Q: The target is dephospho-CoA kinase from Bacillota, and the binder is a nanobody; residues are numbered sequentially along each chain as shown.
Target sequence: MYVIGLTGCIASGKSTVSKMLKQKGIPVIDADQIAREIVEPGEPAYQDIVNEFGPRVVDADGQLNRKYLGDIIFSDPEMREKLNSFTHPRVQKKFEHHMQQLSPDDRIVIWDVPLLFETNMYKEVDEVWVVWVDERLQVERLMQRDGLTQPQAKLRAASQMPMVEKMKRADRLIDNRGSIEETEAIVAKYYKQVQSILKPTDNKI
Starting nanobody: DVQLQASGGGSVQAGGSLRLSCVASQNVDTFSSLGWYRQVPGSQRERVALIRSIFIEYAGSVEGRFTISRDNAKNSIYLQMNNLKPEDSAVYYCRAKLFSEYWGQGTQVTVSS

Backbone model:
């Protein structure tokens, strides 16, 4: 299985590229979806969080109060590490499960991971694709999408690893400053190049 | 849980050959790395051979003599060991890893001078 790590900064348009890859019939494993699944009510990580942080982390609907939990761990590195100790193993286990559910005929899988570098997940992929835009376009999209002022959008953009740093570590860059057709052409070119690396032959190496 | 069953060890004279096999309970194609390691009593396990997707790596002491391979249809990895030396005597372990790490139970290789 050839693993492509797909990442990009907030408002870069990574979700658009992920959709293009899905439309090509390529399996995509969404790390954010997995992170939500493992903390649903009834999950082992949900119970560990409630036991450690108390019932105030649960809202009226029985869901985790993400804002309240976020406020606790933002200013307390020890509590953040404890939360990670409950969640990280379960994210990894669920991710392994999704990998094992892939068809034997699948040769390429996409790991759609916003925090690919920050979580060290890049160490387990074969190549990294970074979706990027310039800072001006990133800020503009945050203002339009989220209703933020320009200072708020700039602050939000600065909360992640700098886009320039992600781009330096990429094996392939997907320029998303142009039309959707231009981005799709780049994605199609890169996918064809990856297919040419893989032998069309049997399951032996 | 992934289970790995290693086999193919035994006793052989120096210069001989052995082929180790490791059968997984699940698809081996979904791991980021597959490998063979060896350990003599009182020492740390050392990496012998590794498959990382499309790349293969060998320890310098076995390069040119050992060949790692994979058969996805049989959920198996192999180690072909040629021109065996007494210093190759060890317990050999197969390993499969994505995030979690899984080990076979080991198979003894003994090379007589």
């Amino acid at each position: 299985m050839y693993v492509i790590g797909l990442t990009g900064c907030i408002a870069s348009g990574k979700s658009t590229v992920s959709k293009m890859l899905k439309q090509k019939g390529i399996p995509v494993i969404d790390a954010d979806q997995i992170a939500r699944e493992i903390v649903e009510p009834g999950e082992p990580a949900y119970q560990d969080i409630v036991n450690e942080f108390g019932p105030r982390v649960v809202d009226a609907d029985g869901q985790l109060n993400r804002k309240y939990l976020g406020d606790i761990i933002f200013s307390d590195p020890e509590m953040r590490e404890k939360l990670n100790s409950f969640t990280h193993p379960r994210v990894q286990k669920k991710f392994e499960h999704h990998m094992q559910q892939l068809s034997p005929d699948d040769r390429i899988v996409i790991w759609d991971v916003p925090l690919l570098f920050e979580t060290n997940m890049y160490k387990e992929v074969d190549e990294v694709w970074v979706v990027w835009v310039d800072e001006r376009l990133q800020v503009e999209r945050l203002m339009q999408r989220d209703g933020l002022t320009q200072p708020q959008a700039k602050l939000r953009a600065a909360s992640q690893m700098p886009m320039v740093e992600k781009m330096k570590r990429a094996d392939r860059l997907i320029d998303n400053r142009g039309s959707i057709e231009e981005t799709e052409a780049i994605v199609a070119k890169y996918y064809k190049q990856v297919q040419s690396i893989l032998k069309p032959t049997d399951n032996k190496i | 849980d992934v289970q790995l069953q290693a086999s193919g060890g035994g006793s052989v004279q120096a210069g001989g050959s052995l082929r180790l096999s490791c059968v997984a309970s699940q698809n081996v194609d979904t791991f980021s790395s597959l490998g063979w390691y060896r350990q003599v009593p009182g020492s740390q396990r050392e990496r012998v051979a590794l498959i990382r997707s499309i790349f293969i790596e060998y320890a310098g002491s076995v390069e040119g003599r050992f060949t790692i391979s994979r058969d996805n249809a049989k959920n198996s990895i192999y180690l072909q060991m040629n021109n065996l030396k007494p210093e190759d005597s060890a317990v050999y372990y197969c390993r499969a890893k994505l995030f979690s790490e899984y080990w076979g139970q080991g198979t003894q290789v003994t090379v007589s001078s």
Every structure and ranking discussed here is computed by a structure prediction model, and no experiment has checked any of it. The first trial makes two replacements in the starting design: S32N in CDR1 and F55K in CDR2. How does it fare?

A: It ranks better than the start, so N32 and K55 carry forward in the current lead. S32 hydrogen-bonds to the target's E124 and rests against it. N32 keeps a hydrogen bond to E124 and adds one to that residue's backbone, perhaps because its amide is a more versatile polar group. Neither F55 nor K55 has a steady target contact, so the contacts don't show what K55 contributes.

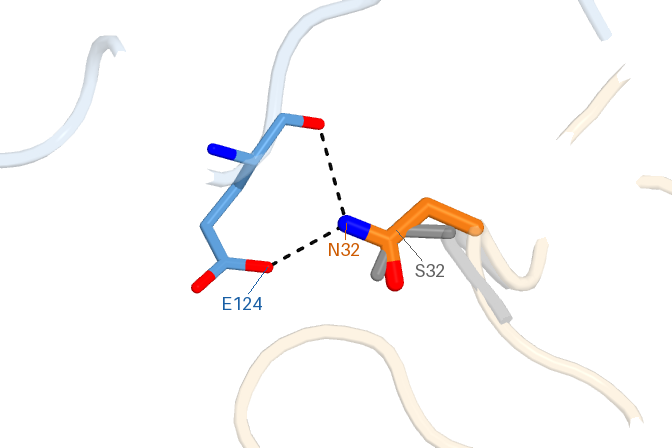
Close-up of S32N beside the target's E124, with the old side chain in gray, the new one in orange and the target's residues in blue. Only one of the repeated predictions is pictured each time, with dashes for its possible hydrogen bonds; the text counts only contacts that most of the models share.

Q: The next trial puts serine back with N32S and adds I54V in CDR2. What happens?

A: Nothing much: the two designs are about level by the score, and the current lead stays. S32 returns to its single hydrogen bond with E124. At position 54, isoleucine lies against the target's L198, while the slightly smaller valine lies against I197 instead. Both are nonpolar side chains on a nonpolar patch, which may be why so little changes.

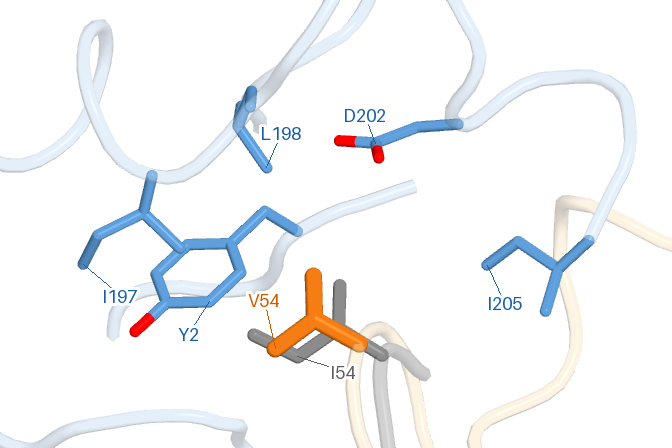
Close-up of I54V, with the target's Y2, I197, L198, D202 and I205.

Q: Now three replacements together: T30S in CDR1, R52S in CDR2 and K97G in CDR3. What does the prediction say?

A: This one comes out far behind, and the current lead is kept. The model no longer places the nanobody with any confidence, so there are no new contacts to read. In the lead, T30 sits against the target's M99 and Q100 and hydrogen-bonds to Q100, R52 only grazes K123, and K97 forms a salt bridge with E124. Glycine has no charge to offer that acid, a likely part of the loss, though the trial can't separate the three.

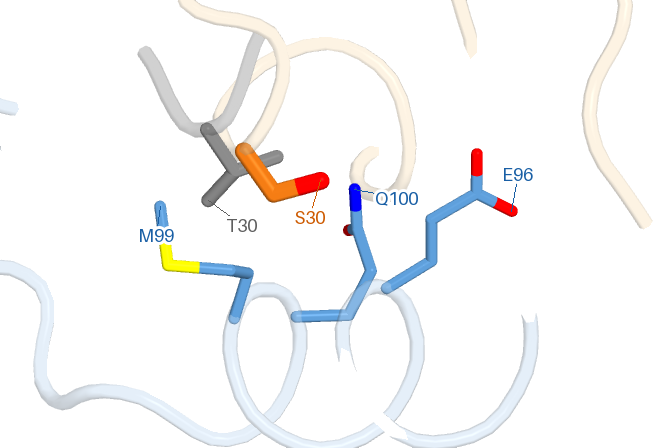
Close-up of T30S, laid onto the earlier design's pose, with the target's E96, M99 and Q100.

Q: What about L98M and Y102G, both in CDR3?

A: Computed binding goes down, and neither replacement is adopted. M98 covers the same target residues as L98 did: E96, M99 and W111. Y102 has only a slight touch on E96, and G102 has no steady contact at all. T30, unchanged itself, also loses its hydrogen bond and packing with Q100. Since position 98 keeps its contacts, the missing tyrosine side chain is the likelier culprit, but no variant here isolates it.

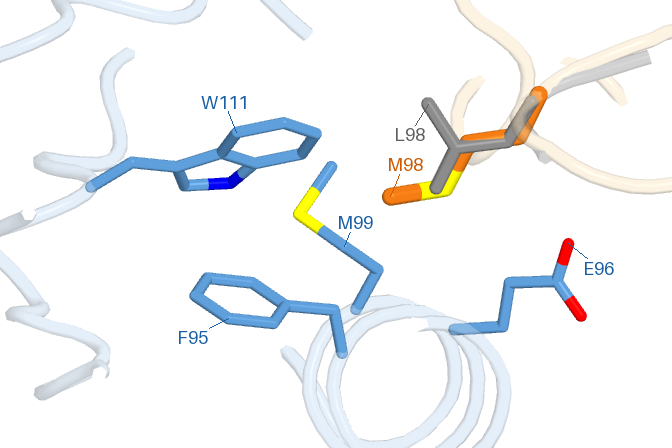
Close-up of L98M, with the target's F95, E96, M99 and W111.

Q: The next trial pairs I51W in CDR2 with F99R in CDR3. Where does it rank?

A: Far worse than the current lead, which stands. No reliable placement emerges for the variant. In the lead, I51 just reaches the target's I205, whereas F99 is deeply engaged: it packs among Q92, F95, E96, W111, M121 and E124, and its backbone hydrogen-bonds to E96. A charged arginine is probably a poor substitute for a nonpolar ring beside F95, W111 and M121, although I51W may share the blame.

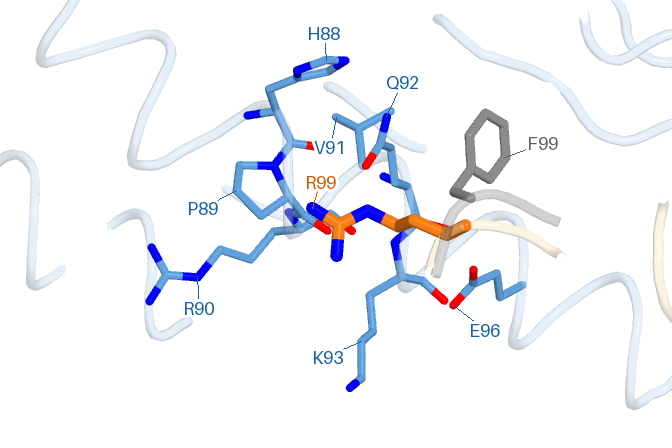
Close-up of F99R, laid onto the earlier design's pose, with nearby target residues including Q92, K93 and E96.

Q: Suppose position 99 stays nonpolar: F99L, together with its neighbor S100W. Better or worse?

A: It is far inferior by the score, so F99 and S100 remain. Again the model finds no dependable pose. Leucine is nonpolar but smaller than phenylalanine and lacks its ring, so it may fill the site among F95, W111 and M121 less well. S100 hydrogen-bonds to the target's E96 through both side chain and backbone, and the much bulkier tryptophan may disturb that. Which replacement matters more is unresolved.

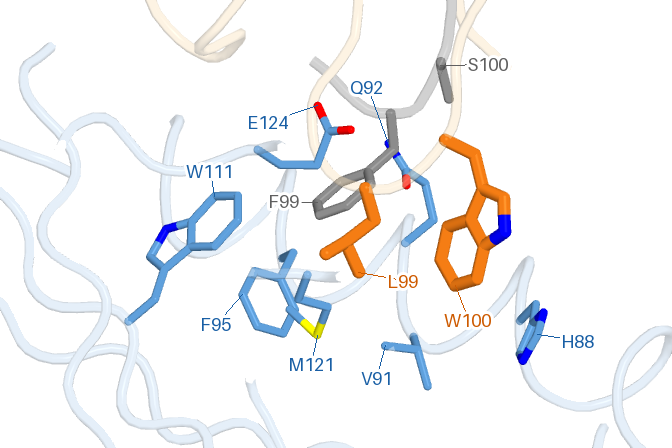
Close-up of F99L and S100W, with the target's Q92, F95, W111, M121 and E124 among the residues drawn.

Q: Turning to D29S in CDR1 with I54P in CDR2, what is the result?

A: The pair ranks worse, and the current lead is unchanged. D29 pairs backbone to backbone with the target's M1, and its side chain also hydrogen-bonds to M1's backbone and packs there. S29 keeps only the backbone pairing. P54 loses the contact I54 had with L198, while I51 gains one with I205. Both new side chains are smaller and reach less of the target, a plausible reason for the drop.

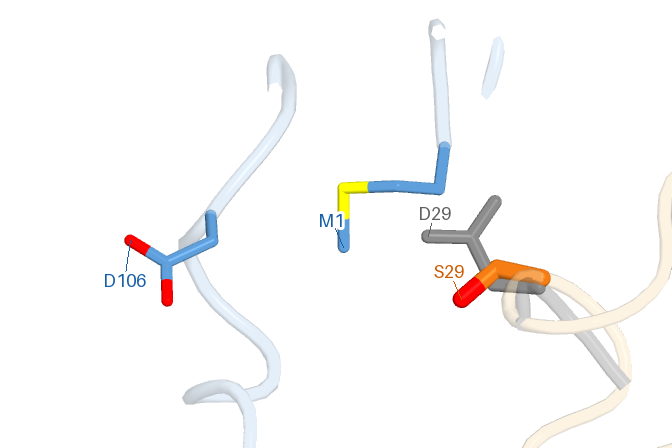
Close-up of D29S, with the target's M1 and D106.

Q: Next come two neighbors in CDR3, K97Y and L98T. How do they do?

A: They fall far behind in the prediction, and K97 and L98 are retained. Y97 packs on the target's W111 and E124 but gives up lysine's salt bridge with E124. R95 picks up a salt bridge to that same acid, evidently without rescuing the design. T98 keeps E96 but loses M99 and W111, as might be expected of a smaller, more polar side chain. In CDR1, Q26 loses its packing on Q100, and D29 loses its hydrogen bonds to M1.

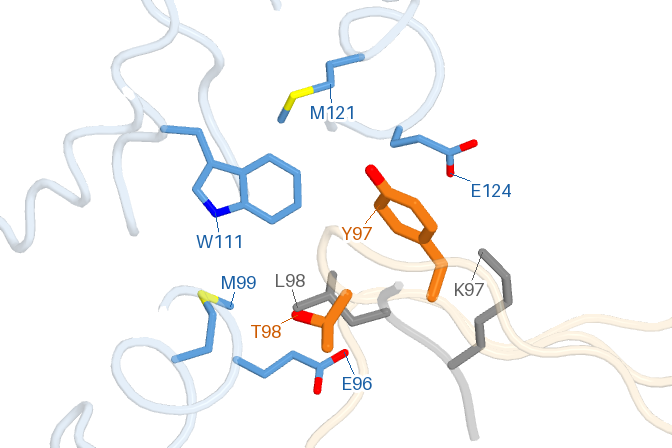
Close-up of K97Y and L98T, with the target's E96, M99, W111, M121 and E124.

Q: Now N32S and I54V return, this time joined by K55I. Does the third replacement matter?

A: It seems to. This trial is inferior to the current lead, whereas N32S and I54V without K55I came out about level with it. That comparison points to isoleucine at 55 as the weaker choice. Neither K55 nor I55 has a steady target contact, so an exposed nonpolar side chain with no partner is only a possible explanation. V54 also has no steady contact this time, R70 loses its hydrogen bond to D202's backbone, and N72 loses one to N203. The lead keeps N32, I54 and K55.

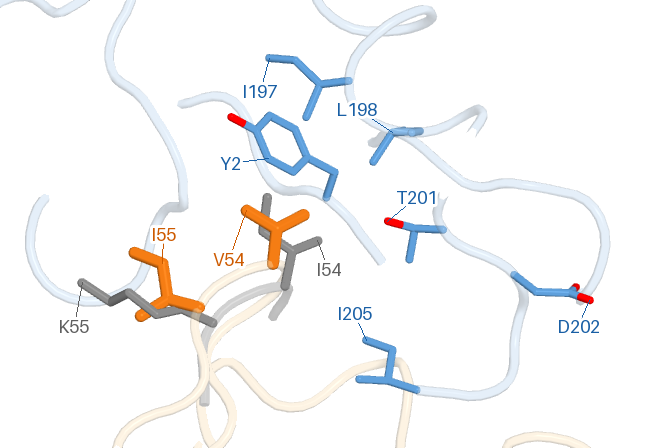
Close-up of I54V and K55I, with the target's Y2, I197, L198, T201, D202 and I205.

Q: What if S53W in CDR2 is combined with F99H in CDR3?

A: Predicted binding drops sharply, and the lead stays put. The variant has no trustworthy pose. S53 hydrogen-bonds to the target's D126, which tryptophan may be too bulky to reproduce. Histidine is aromatic like F99, but smaller and more polar, so it may suit the largely nonpolar site around F95, W111 and M121 less well. The two effects can't be separated.

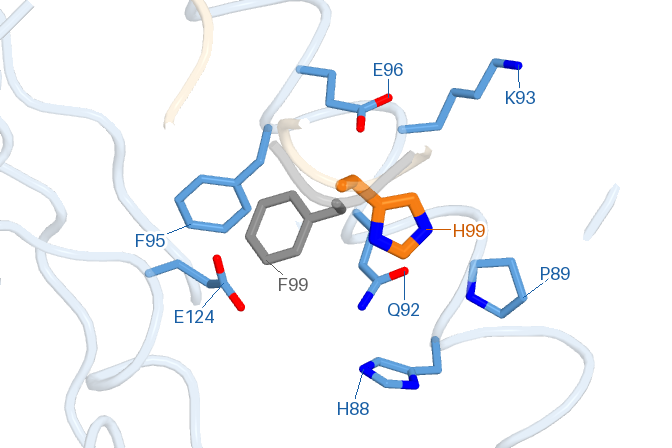
Close-up of F99H, laid onto the earlier design's pose, with the target's Q92, F95, E96 and E124 among the residues drawn.

Q: The next pair is D29Y in CDR1 and S100A in CDR3. What is the verdict?

A: It ranks better, so Y29 and A100 join the current lead. Y29 keeps the backbone pairing with M1 and spreads over M1, L102, S103 and P104, with a side-chain hydrogen bond to L102's backbone. A large aromatic side chain can cover more of this surface than aspartate, which may explain the gain. A100 gives up serine's hydrogen bonds and only grazes E96, a loss the design evidently tolerates. Elsewhere, D71 forms a salt bridge with the target's K204.

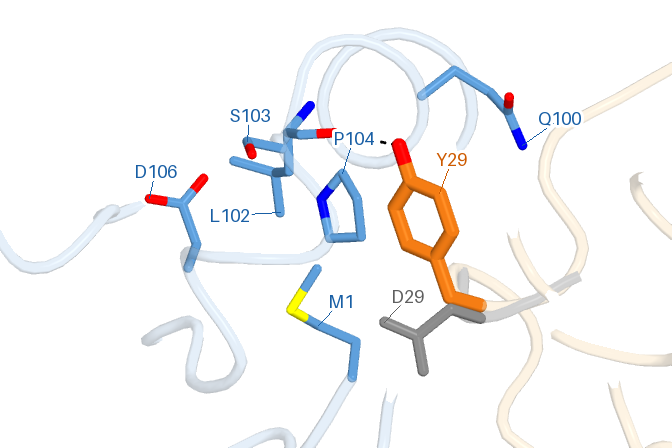
Close-up of D29Y, with the target's M1, Q100, L102, S103, P104 and D106.

Q: Now Y29F, with I51G in CDR2. Up or down?

A: Down: the trial ranks worse, and Y29 and I51 stay. F29 packs on the same four target residues as Y29 but loses the hydrogen bond to L102's backbone. G51 only skims I205, where I51 packs firmly. Glycine has no side chain to cover that nonpolar residue, which may contribute. The D71 salt bridge with K204 also disappears, so the cause remains shared.

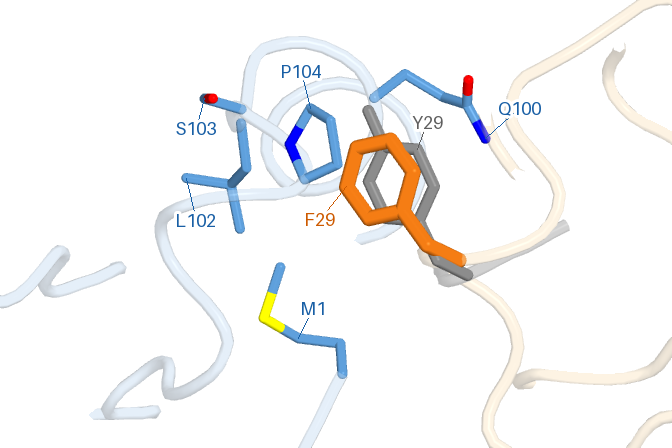
Close-up of Y29F, with the target's M1, Q100, L102, S103 and P104.

Q: Two charged residues in CDR2 change next: R52K and K55E. What follows?

A: Computed binding goes up, and K52 and E55 enter the current lead. The contacts don't explain it. Neither position has a steady target contact before or after. F99 gains packing on E96, but Q26 loses a hydrogen bond to Q100 and R70 loses one to D202's backbone.

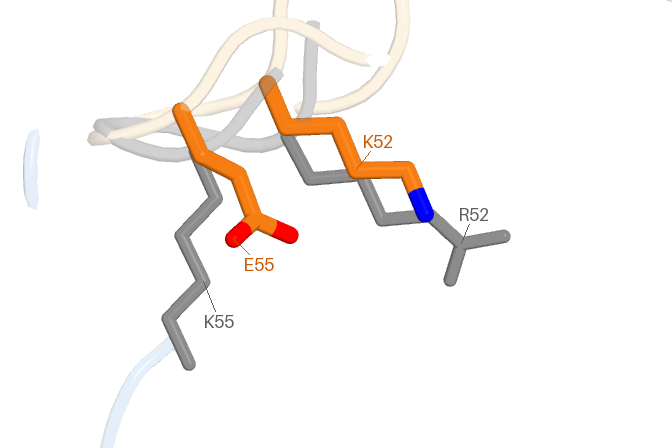
Close-up of R52K and K55E, with no target residue close enough to be drawn.

Q: And I54V with E55L?

A: That comes out behind in the prediction, leaving I54 and E55 in place. V54 still packs on the target's Y2 and adds L198, so position 54 shows no obvious loss. L55, like E55, has no steady contact. A nonpolar side chain without a partner may be a poor fit there, but this trial doesn't isolate it.

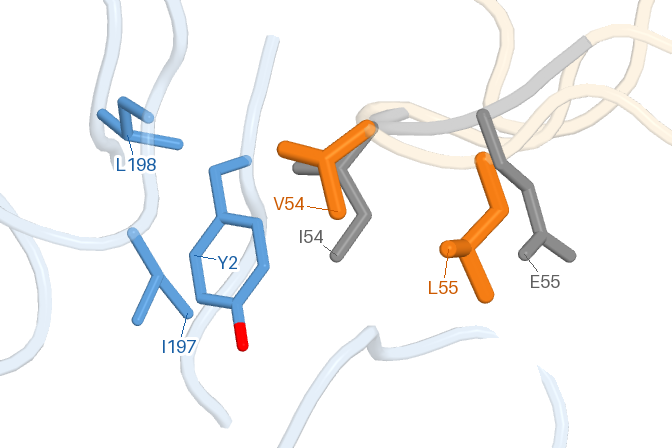
Close-up of I54V and E55L, with the target's Y2, I197 and L198.

Q: What do Y29L and I51M do?

A: They rank far worse, so both are dropped. L29 keeps M1 and P104 but loses L102, S103 and the backbone pairing with M1. Leucine is smaller than tyrosine and has no ring, which may account for the reduced coverage. M51 loses I51's slight touch on I205. Nearby, N27 loses its hydrogen bonds to Q100's side chain and backbone.

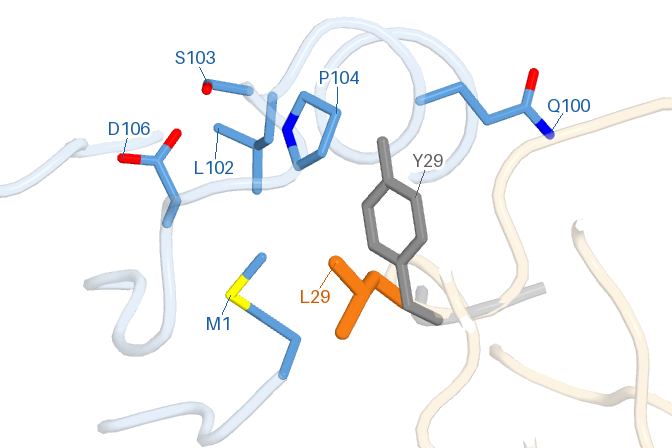
Close-up of Y29L, with the target's M1, Q100, L102, S103, P104 and D106.

Q: The next trial brings Y29F back with T30I in CDR1 and I56L in CDR2. Where does it land?

A: It is superior by the score, and all three replacements are carried forward. F29 retains Y29's packing and backbone pairing without the hydrogen bond to L102. I30 still packs on M99 and Q100 but loses threonine's hydrogen bond to Q100; its larger nonpolar side chain may suit M99. L56, like I56, just brushes I205. Y102 gains packing on E96, while F99 and A100 lose backbone hydrogen bonds to it. The contacts are mixed and credit none of the three alone.

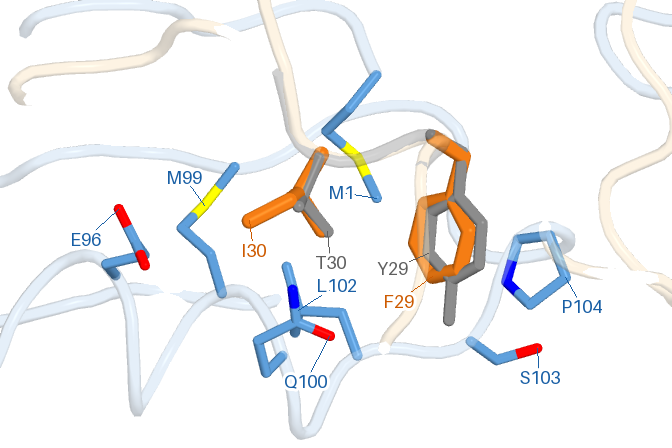
Close-up of Y29F and T30I, with the target's M1, E96, M99, Q100, L102, S103 and P104.

Q: Which design is best overall?

A: The one from that last trial, which ranks far better than the start in the prediction, with a confidently modelled interface. It carries F29, I30, N32, K52, E55, L56 and A100.
Final nanobody: DVQLQASGGGSVQAGGSLRLSCVASQNVFIFNSLGWYRQVPGSQRERVALIKSIELEYAGSVEGRFTISRDNAKNSIYLQMNNLKPEDSAVYYCRAKLFAEYWGQGTQVTVSS

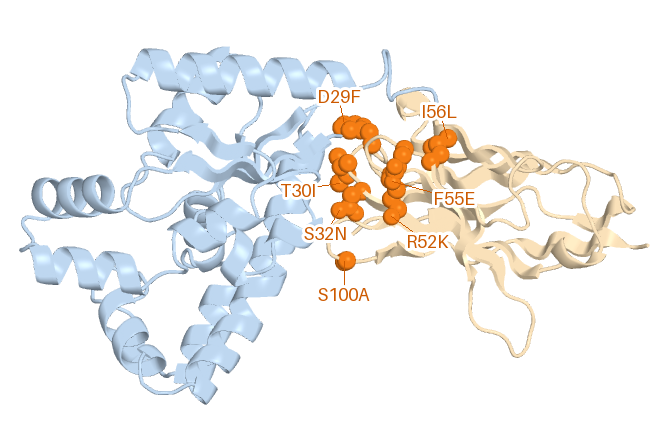
The whole final complex, target pale blue and binder pale orange, with the side chains that differ from the start as orange spheres.

Q: So what does this target want from a binder?

A: The predictions favor a large nonpolar ring at 99, set among the target's Q92, F95, W111, M121 and E124. Arginine, leucine and histidine all fall far behind there, though each arrives with another replacement. Beside it, they favor leucine at 98 against W111 and lysine at 97 facing the acid E124; the alternatives lose, always in combinations.

In CDR1, an aromatic at 29 suits the surface of M1, L102, S103 and P104. Both tyrosine and phenylalanine appear in leads, while serine and leucine appear only in losing pairs. Isoleucine at 30 fits M99 and Q100, and a small polar residue at 32, asparagine or serine, can hydrogen-bond to E124.

In CDR2, keep isoleucine at 51 near I205, since tryptophan, glycine and methionine all come in losing trials. Position 54 accepts isoleucine and perhaps valine, but proline looks doubtful. At 55, lysine or glutamate looks safer than isoleucine or leucine, for reasons the contacts don't reveal. Avoid bulky tryptophan at 53 or 100 and glycine at 102, with the caution that none of these was tried alone.